A lysine on a surface loop, a few residues from a phenylalanine and flanked by arginines, marks this site on a TNase-like domain-containing protein from Hyphomicrobiales. The binder is a nanobody, and residues are numbered sequentially along each chain, not by an antibody scheme. All structures and binding effects here are computed, not measured.

Target sequence: MHRWMIAVACAAAVTCAQPAPAQTIEGTVTRVIDGDTFDFQALRIRLCGIDAPERGDGGHRQAMRALTALIEGRRVRCVPVGAGSVCDGRSKLFNRKRIVAQCYLGTHDIAARMVISGHACDWVKFSGGAYRGGCRK

Starting nanobody: QVQLAETGGGLVQPGGARTLSCAASESVLSFLFLGWYRQAPGKPRELVAEIFIGNIIDYGDSLKGRFTISRDNAANTVNLQMNNLAPEDTALYYCNAFTRSGDDEEDYWGQGTQVTVSS

In the starting model, the target's Lys97 lies against the binder's Phe33 and Phe98, hydrogen bonds to its Tyr37 and Asn96, and forms a salt bridge with its Glu50. Nearby, the target offers a nonpolar patch around Phe94 and positive charges at Arg31, Arg44 and Lys92. Each step mutates the best design so far and is compared with it.

## Step 1: positions 59 and 105

The binder's Tyr59, in CDR2, hydrogen bonds through its backbone to the target's Lys92, while Glu105, in CDR3, pairs with the target's Arg44. What happens with tryptophan in place of Tyr59 and leucine in place of Glu105?

Prediction: The pair is strongly disfavored by the calculation, and no reliable complex emerges. Leucine cannot form the salt bridge, a plausible cost, but the tryptophan may share the blame.

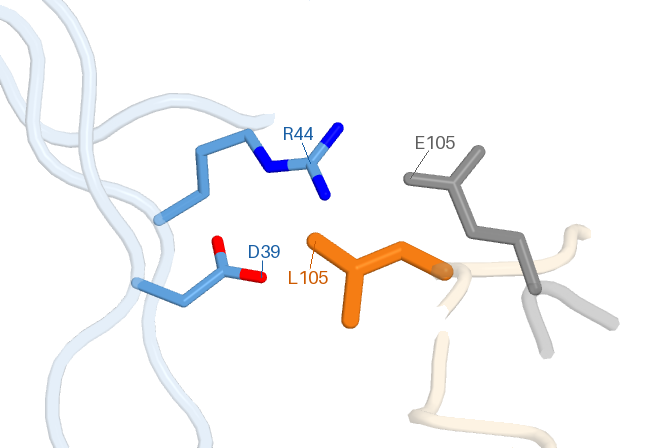
Leucine in place of Glu105 near the target's Asp39 and Arg44, with the old side chain gray, the new one orange and target residues blue. Each close-up shows one of several predicted models, with close polar atoms joined by dashes; some don't hold up in repeat predictions, and the text doesn't count them.

## Step 2: position 32

Leu32, in CDR1, rests against the target's Ala42. How does tryptophan in place of Leu32 fare?

Prediction: It ranks far lower, and the model cannot settle on a binding arrangement. The large indole ring probably needs more room than this spot offers.

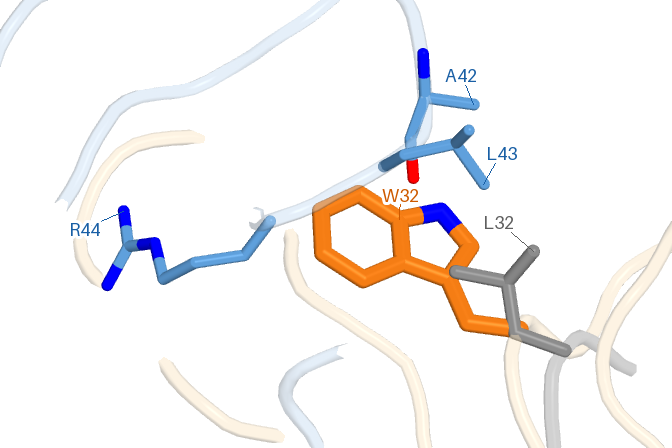
Tryptophan in place of Leu32, with the target's Ala42, Leu43 and Arg44.

## Step 3: positions 58 and 100

Asp58, in CDR2, pairs with the target's Lys92 and touches its Phe94. Arg100, in CDR3, lies along the target's Arg44 and hydrogen bonds to the backbone of its Ala42 and Lys97. What follows from proline in place of Asp58 and leucine in place of Arg100?

Prediction: The modelled interface deteriorates sharply, leaving no trustworthy pose. Both mutations remove polar partners, and proline may also distort the backbone; their effects cannot be separated.

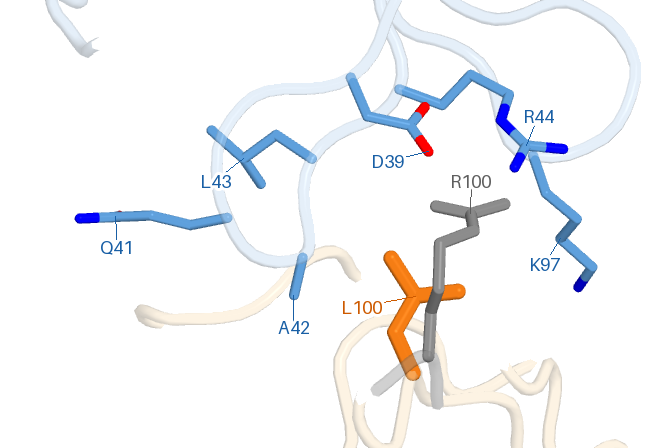
Leucine in place of Arg100, overlaid on the earlier design's pose, near the target's Ala42, Arg44 and Lys97.

## Step 4: positions 98 and 103

In CDR3, Phe98 lies against the target's Lys97, and Asp103 forms a salt bridge with its Arg31. What about methionine in place of Phe98 and glycine in place of Asp103?

Prediction: Predicted binding is greatly reduced, and the placement of the binder becomes uncertain. Losing the ring beside the lysine, the charge pair, or both could account for it.

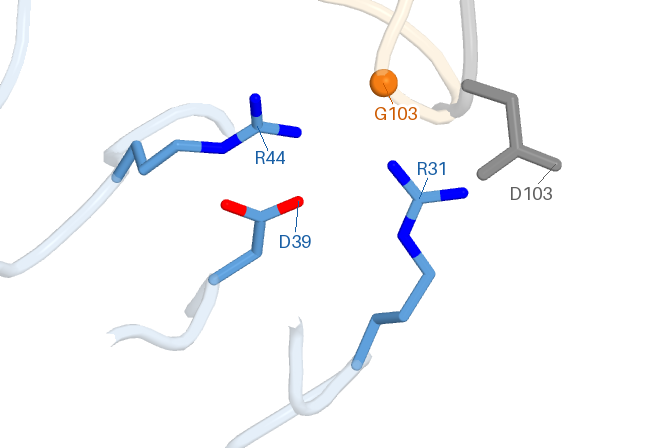
Glycine in place of Asp103, with the target's Arg31, Asp39 and Arg44.

## Step 5: position 52

Phe52, in CDR2, contacts the target's nonpolar Leu43, Phe94 and Ile99. What does alanine in place of Phe52 do?

Prediction: The modelled interface improves greatly, and this becomes the best design so far. Ala52 keeps only the Phe94 contact, and the binder shifts: its Glu50 now meets the target's Phe94, and its Ile56 reaches the target's Ile25 and Leu93. The binder's Tyr37 loses its hydrogen bond to Lys97, Asp58 its salt bridge to Lys92, and Arg100 its bond to the Ala42 backbone. The ring may have been propping the surfaces apart, so that removing it lets its neighbors settle closer.

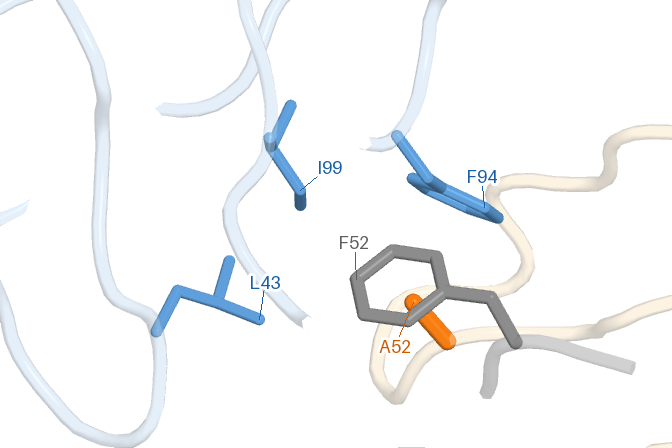
Alanine in place of Phe52, with the target's Leu43, Phe94 and Ile99.

## Step 6: positions 57 and 100

Ile57, in CDR2, only grazes the target's Leu93 and Phe94. Arg100 still lies along the target's Arg44 and bonds to its Lys97 backbone. How do proline in place of Ile57 and asparagine in place of Arg100 compare?

Prediction: They rank far lower, with no dependable model of the complex. Asparagine may be too short to stand in for arginine, though the proline could also disturb CDR2.

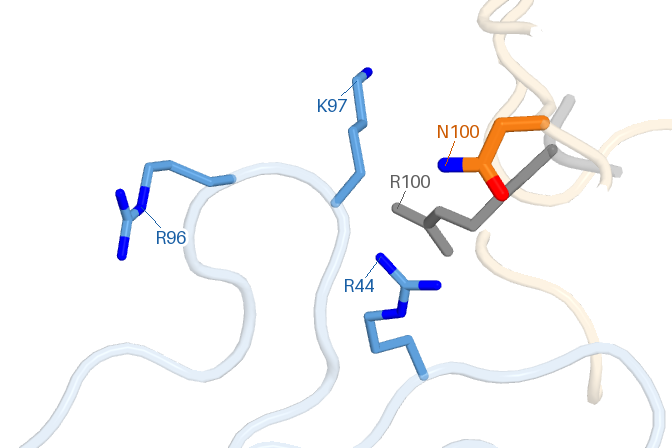
Asparagine in place of Arg100, superimposed on the earlier design's pose, near the target's Arg44, Arg96 and Lys97.

## Step 7: position 100

The binder's Arg100 bonds to the target's Lys97 backbone, but also brings its positive charge close to the target's Arg44. What is the effect of glutamate in place of Arg100?

Prediction: This mutation alone is expected to hurt badly, and no convincing pose is found. Arginine's reach and ability to donate a hydrogen bond apparently outweigh any repulsion. Arginines can also stack their flat ends together despite their like charges.

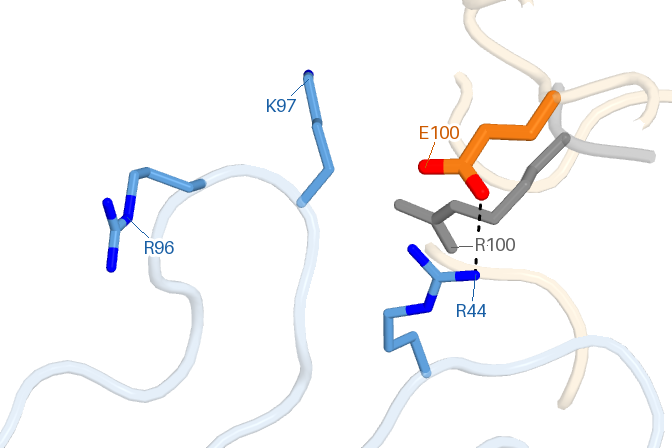
Glutamate in place of Arg100, with the target's Arg44, Arg96 and Lys97.

## Step 8: positions 98 and 100

The binder's Phe98 touches the target's Lys97, and Arg100 bonds to that lysine's backbone beside the target's Arg44. What comes of aspartate in place of both Phe98 and Arg100?

Prediction: The calculation strongly disfavors the pair and yields no well-defined complex. Negative charge seems a poor substitute for the shape of these side chains, even against a positive surface, although neither mutation is isolated here.

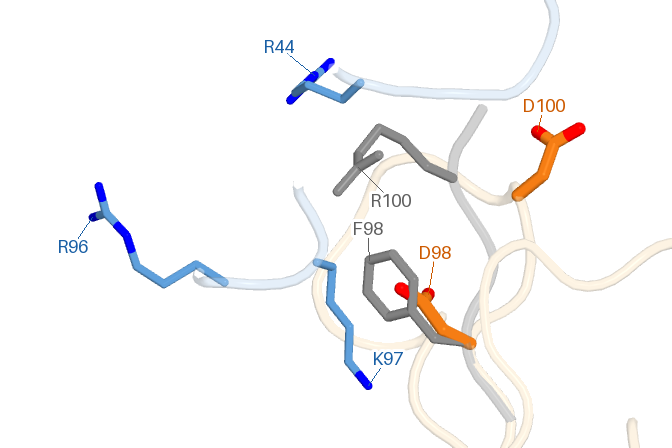
Aspartates in place of Phe98 and Arg100, laid over the earlier design's pose, near the target's Arg44, Arg96 and Lys97.

## Step 9: position 102

Gly102, in CDR3, makes faint contact with the target's Arg31 and Arg44. How does the design respond to isoleucine in place of Gly102?

Prediction: Predicted binding is reduced. Ile102 merely brushes Arg31, and the binder's Asp103 loses its salt bridge to that arginine. A bulky, branched residue may bend the loop away from this pairing.

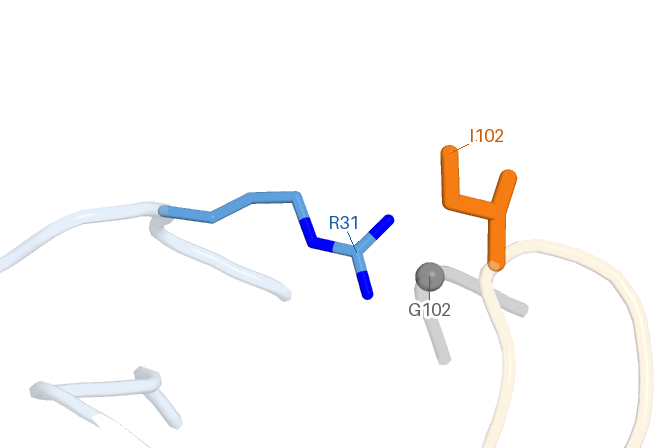
Isoleucine in place of Gly102, with the target's Arg31.

## Step 10: positions 32 and 107

Leu32 touches the target's Ala42, whereas Asp107, in CDR3, has no consistent partner on the target. What results from threonine in place of Leu32 and glutamate in place of Asp107?

Prediction: The pair is favored by the calculation and joins Ala52 in the best design so far. Thr32 keeps the Ala42 contact, and Glu107 just reaches the target's Lys97. A smaller residue at 32 or a longer acid near the lysine could help, but neither is tested alone.

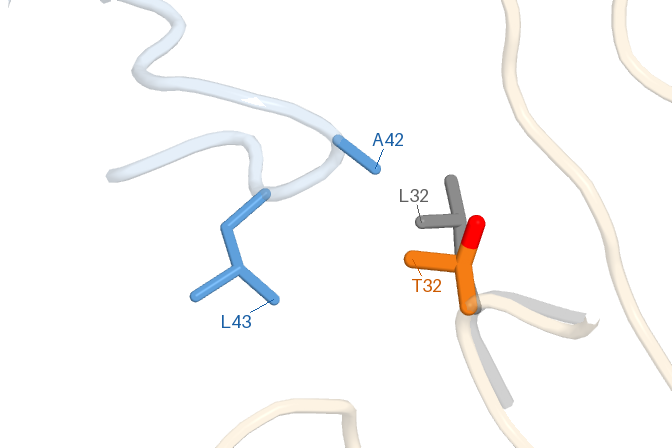
Threonine in place of Leu32, with the target's Ala42 and Leu43.

## Step 11: position 101

Ser101, in CDR3, makes no lasting contact with the target. Where does threonine in place of Ser101 rank?

Prediction: It ranks about the same and is not kept. Threonine also stays clear of the target, so its extra methyl group probably has nothing to act on.

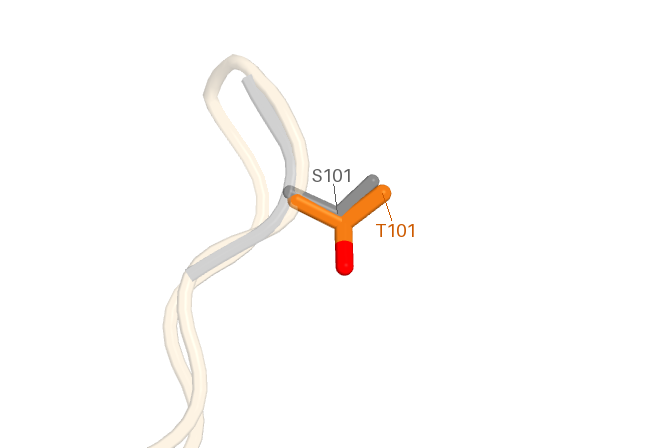
Threonine in place of Ser101, with no target residue close enough to be drawn.

## Step 12: positions 53 and 102

Ile53, in CDR2, lightly touches the target's Ala42 and Leu43, and the backbone of Gly102 now hydrogen bonds to its Arg44. What happens with leucine in place of Ile53 and serine in place of Gly102?

Prediction: Predicted binding is essentially unchanged, and neither mutation is carried forward. Leu53 keeps the same light contacts, Ser102 bonds through its backbone to the target's Arg31 instead, and the binder's Ile56 loses touch with the target's Ile99. These look like roughly even trades.

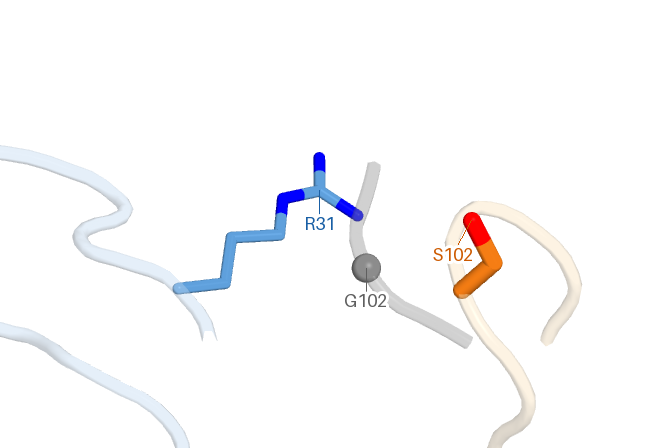
Serine in place of Gly102, with the target's Arg31.

## Step 13: position 52

The binder's Ala52 sits against the target's Phe94. What does tryptophan in place of Ala52 bring?

Prediction: The modelled interface deteriorates severely. Trp52 reaches the target's Leu43, Phe94, Lys97 and Ile99, and the binder's Thr32 gains a hydrogen bond to the Ala42 backbone. However, the binder's Phe33 and Glu50 both leave Phe94, and Glu50 loses its salt bridge to Lys97. Like phenylalanine here, the large ring seems to make its own contacts at its neighbors' expense.

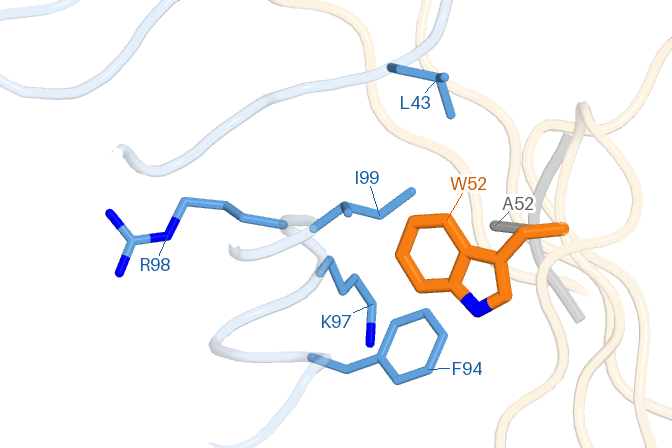
Tryptophan in place of Ala52, with the target's Leu43, Phe94, Lys97 and Ile99.

## Step 14: positions 50 and 100

Glu50, in CDR2, touches the target's Phe94 and pairs with its Lys97. Arg100 lies against the target's Arg44 and Lys97, bonding to the latter's backbone. What about serine in place of both Glu50 and Arg100?

Prediction: Together they are expected to hurt greatly. Ser50 keeps the Phe94 contact but has no salt bridge, and Ser100 makes no stable contact. The loosened hold on Lys97 is a likely cause, with each mutation's share unknown.

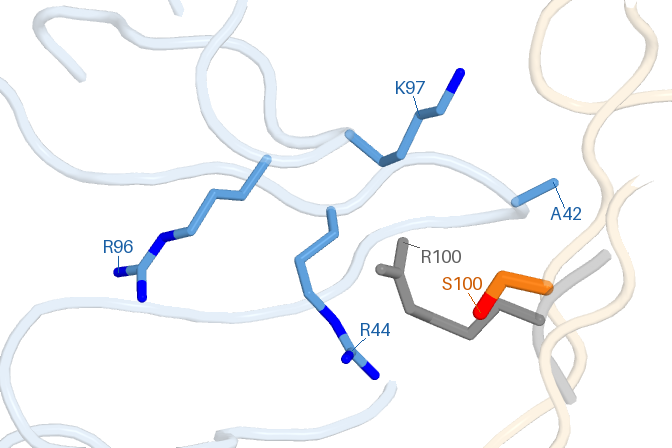
Serine in place of Arg100, with the target's Ala42, Arg44, Arg96 and Lys97.

## Step 15: position 53

The binder's Ile53 skims the target's Ala42 and Leu43. How does tyrosine in place of Ile53 do?

Prediction: The ranking hardly moves, so isoleucine stays. Tyr53 rests against the target's Gln41, Ala42 and Leu43, and the binder's Tyr37 hydrogen bonds to Lys97 again. The contacts do not explain why these additions bring no gain.

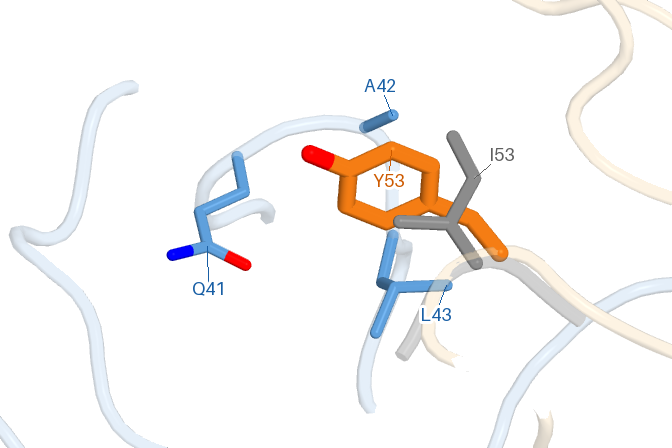
Tyrosine in place of Ile53, with the target's Gln41, Ala42 and Leu43.

## Step 16: positions 53 and 56

In CDR2, Ile53 grazes the target's Ala42 and Leu43, while Ile56 contacts its Ile25, Leu93, Phe94 and Ile99. What follows from leucine in place of both Ile53 and Ile56?

Prediction: Predicted binding is improved, and both mutations are kept. Leu53 remains a marginal contact. Leu56 holds on to Phe94 and Ile99 but exchanges Ile25 and Leu93 for the target's Pro80, and the binder's Tyr37 regains its bond to Lys97. Leucine branches farther from the backbone and may fit this patch better, though position 56 is never changed alone.

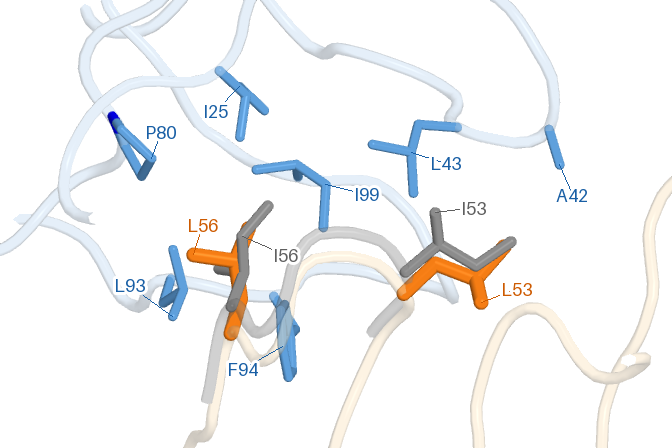
Leucines in place of Ile53 and Ile56, with the target's Ala42, Leu43, Pro80, Phe94 and Ile99.

## The resulting design

The best design overall carries Thr32, Ala52, Leu53, Leu56 and Glu107. It ranks far higher than the start, and its interface is modelled with confidence.

Final nanobody: QVQLAETGGGLVQPGGARTLSCAASESVLSFTFLGWYRQAPGKPRELVAEIALGNLIDYGDSLKGRFTISRDNAANTVNLQMNNLAPEDTALYYCNAFTRSGDDEEEYWGQGTQVTVSS

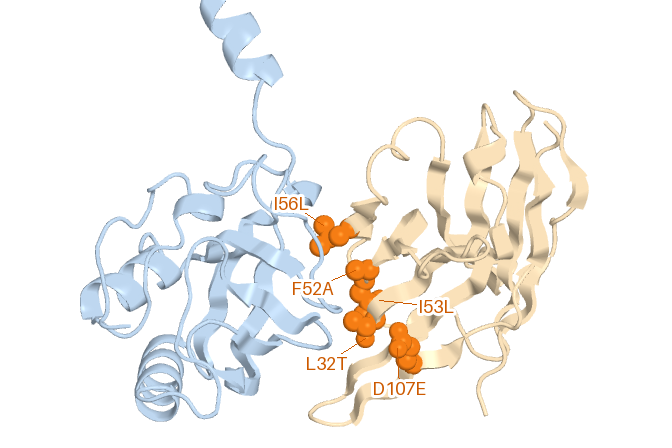
The whole final complex, with the target pale blue, the binder pale orange and side chains that differ from the start as orange spheres.

The predictions favor a binder that surrounds the target's Lys97, with aromatic rings at 33 and 98, an acid at 50, and hydrogen bonds from Tyr37 and Asn96. They also favor arginine at binder position 100, lying along the target's Arg44 and bonding to the Lys97 backbone. Every design that replaces it ranks far lower, including the one with glutamate as its only mutation.

Against the target's Phe94, Ile99 and Pro80, the preferred arrangement is a small residue at binder position 52 with an aliphatic one, such as leucine, at 56. Around the edge, the best model keeps acids facing the target's positive charges: Asp58 and Asp61 at Lys92, Asp103 at Arg31, and Glu105 at Arg44. None of these acids is tested alone, so their individual worth is uncertain.

Binder positions 53 and 101 appear tolerant of the changes tried. The calculations argue against large rings at 32 and 52, a bulky branched residue at 102, and exchanging Arg100 for an acid simply because the target surface is positive.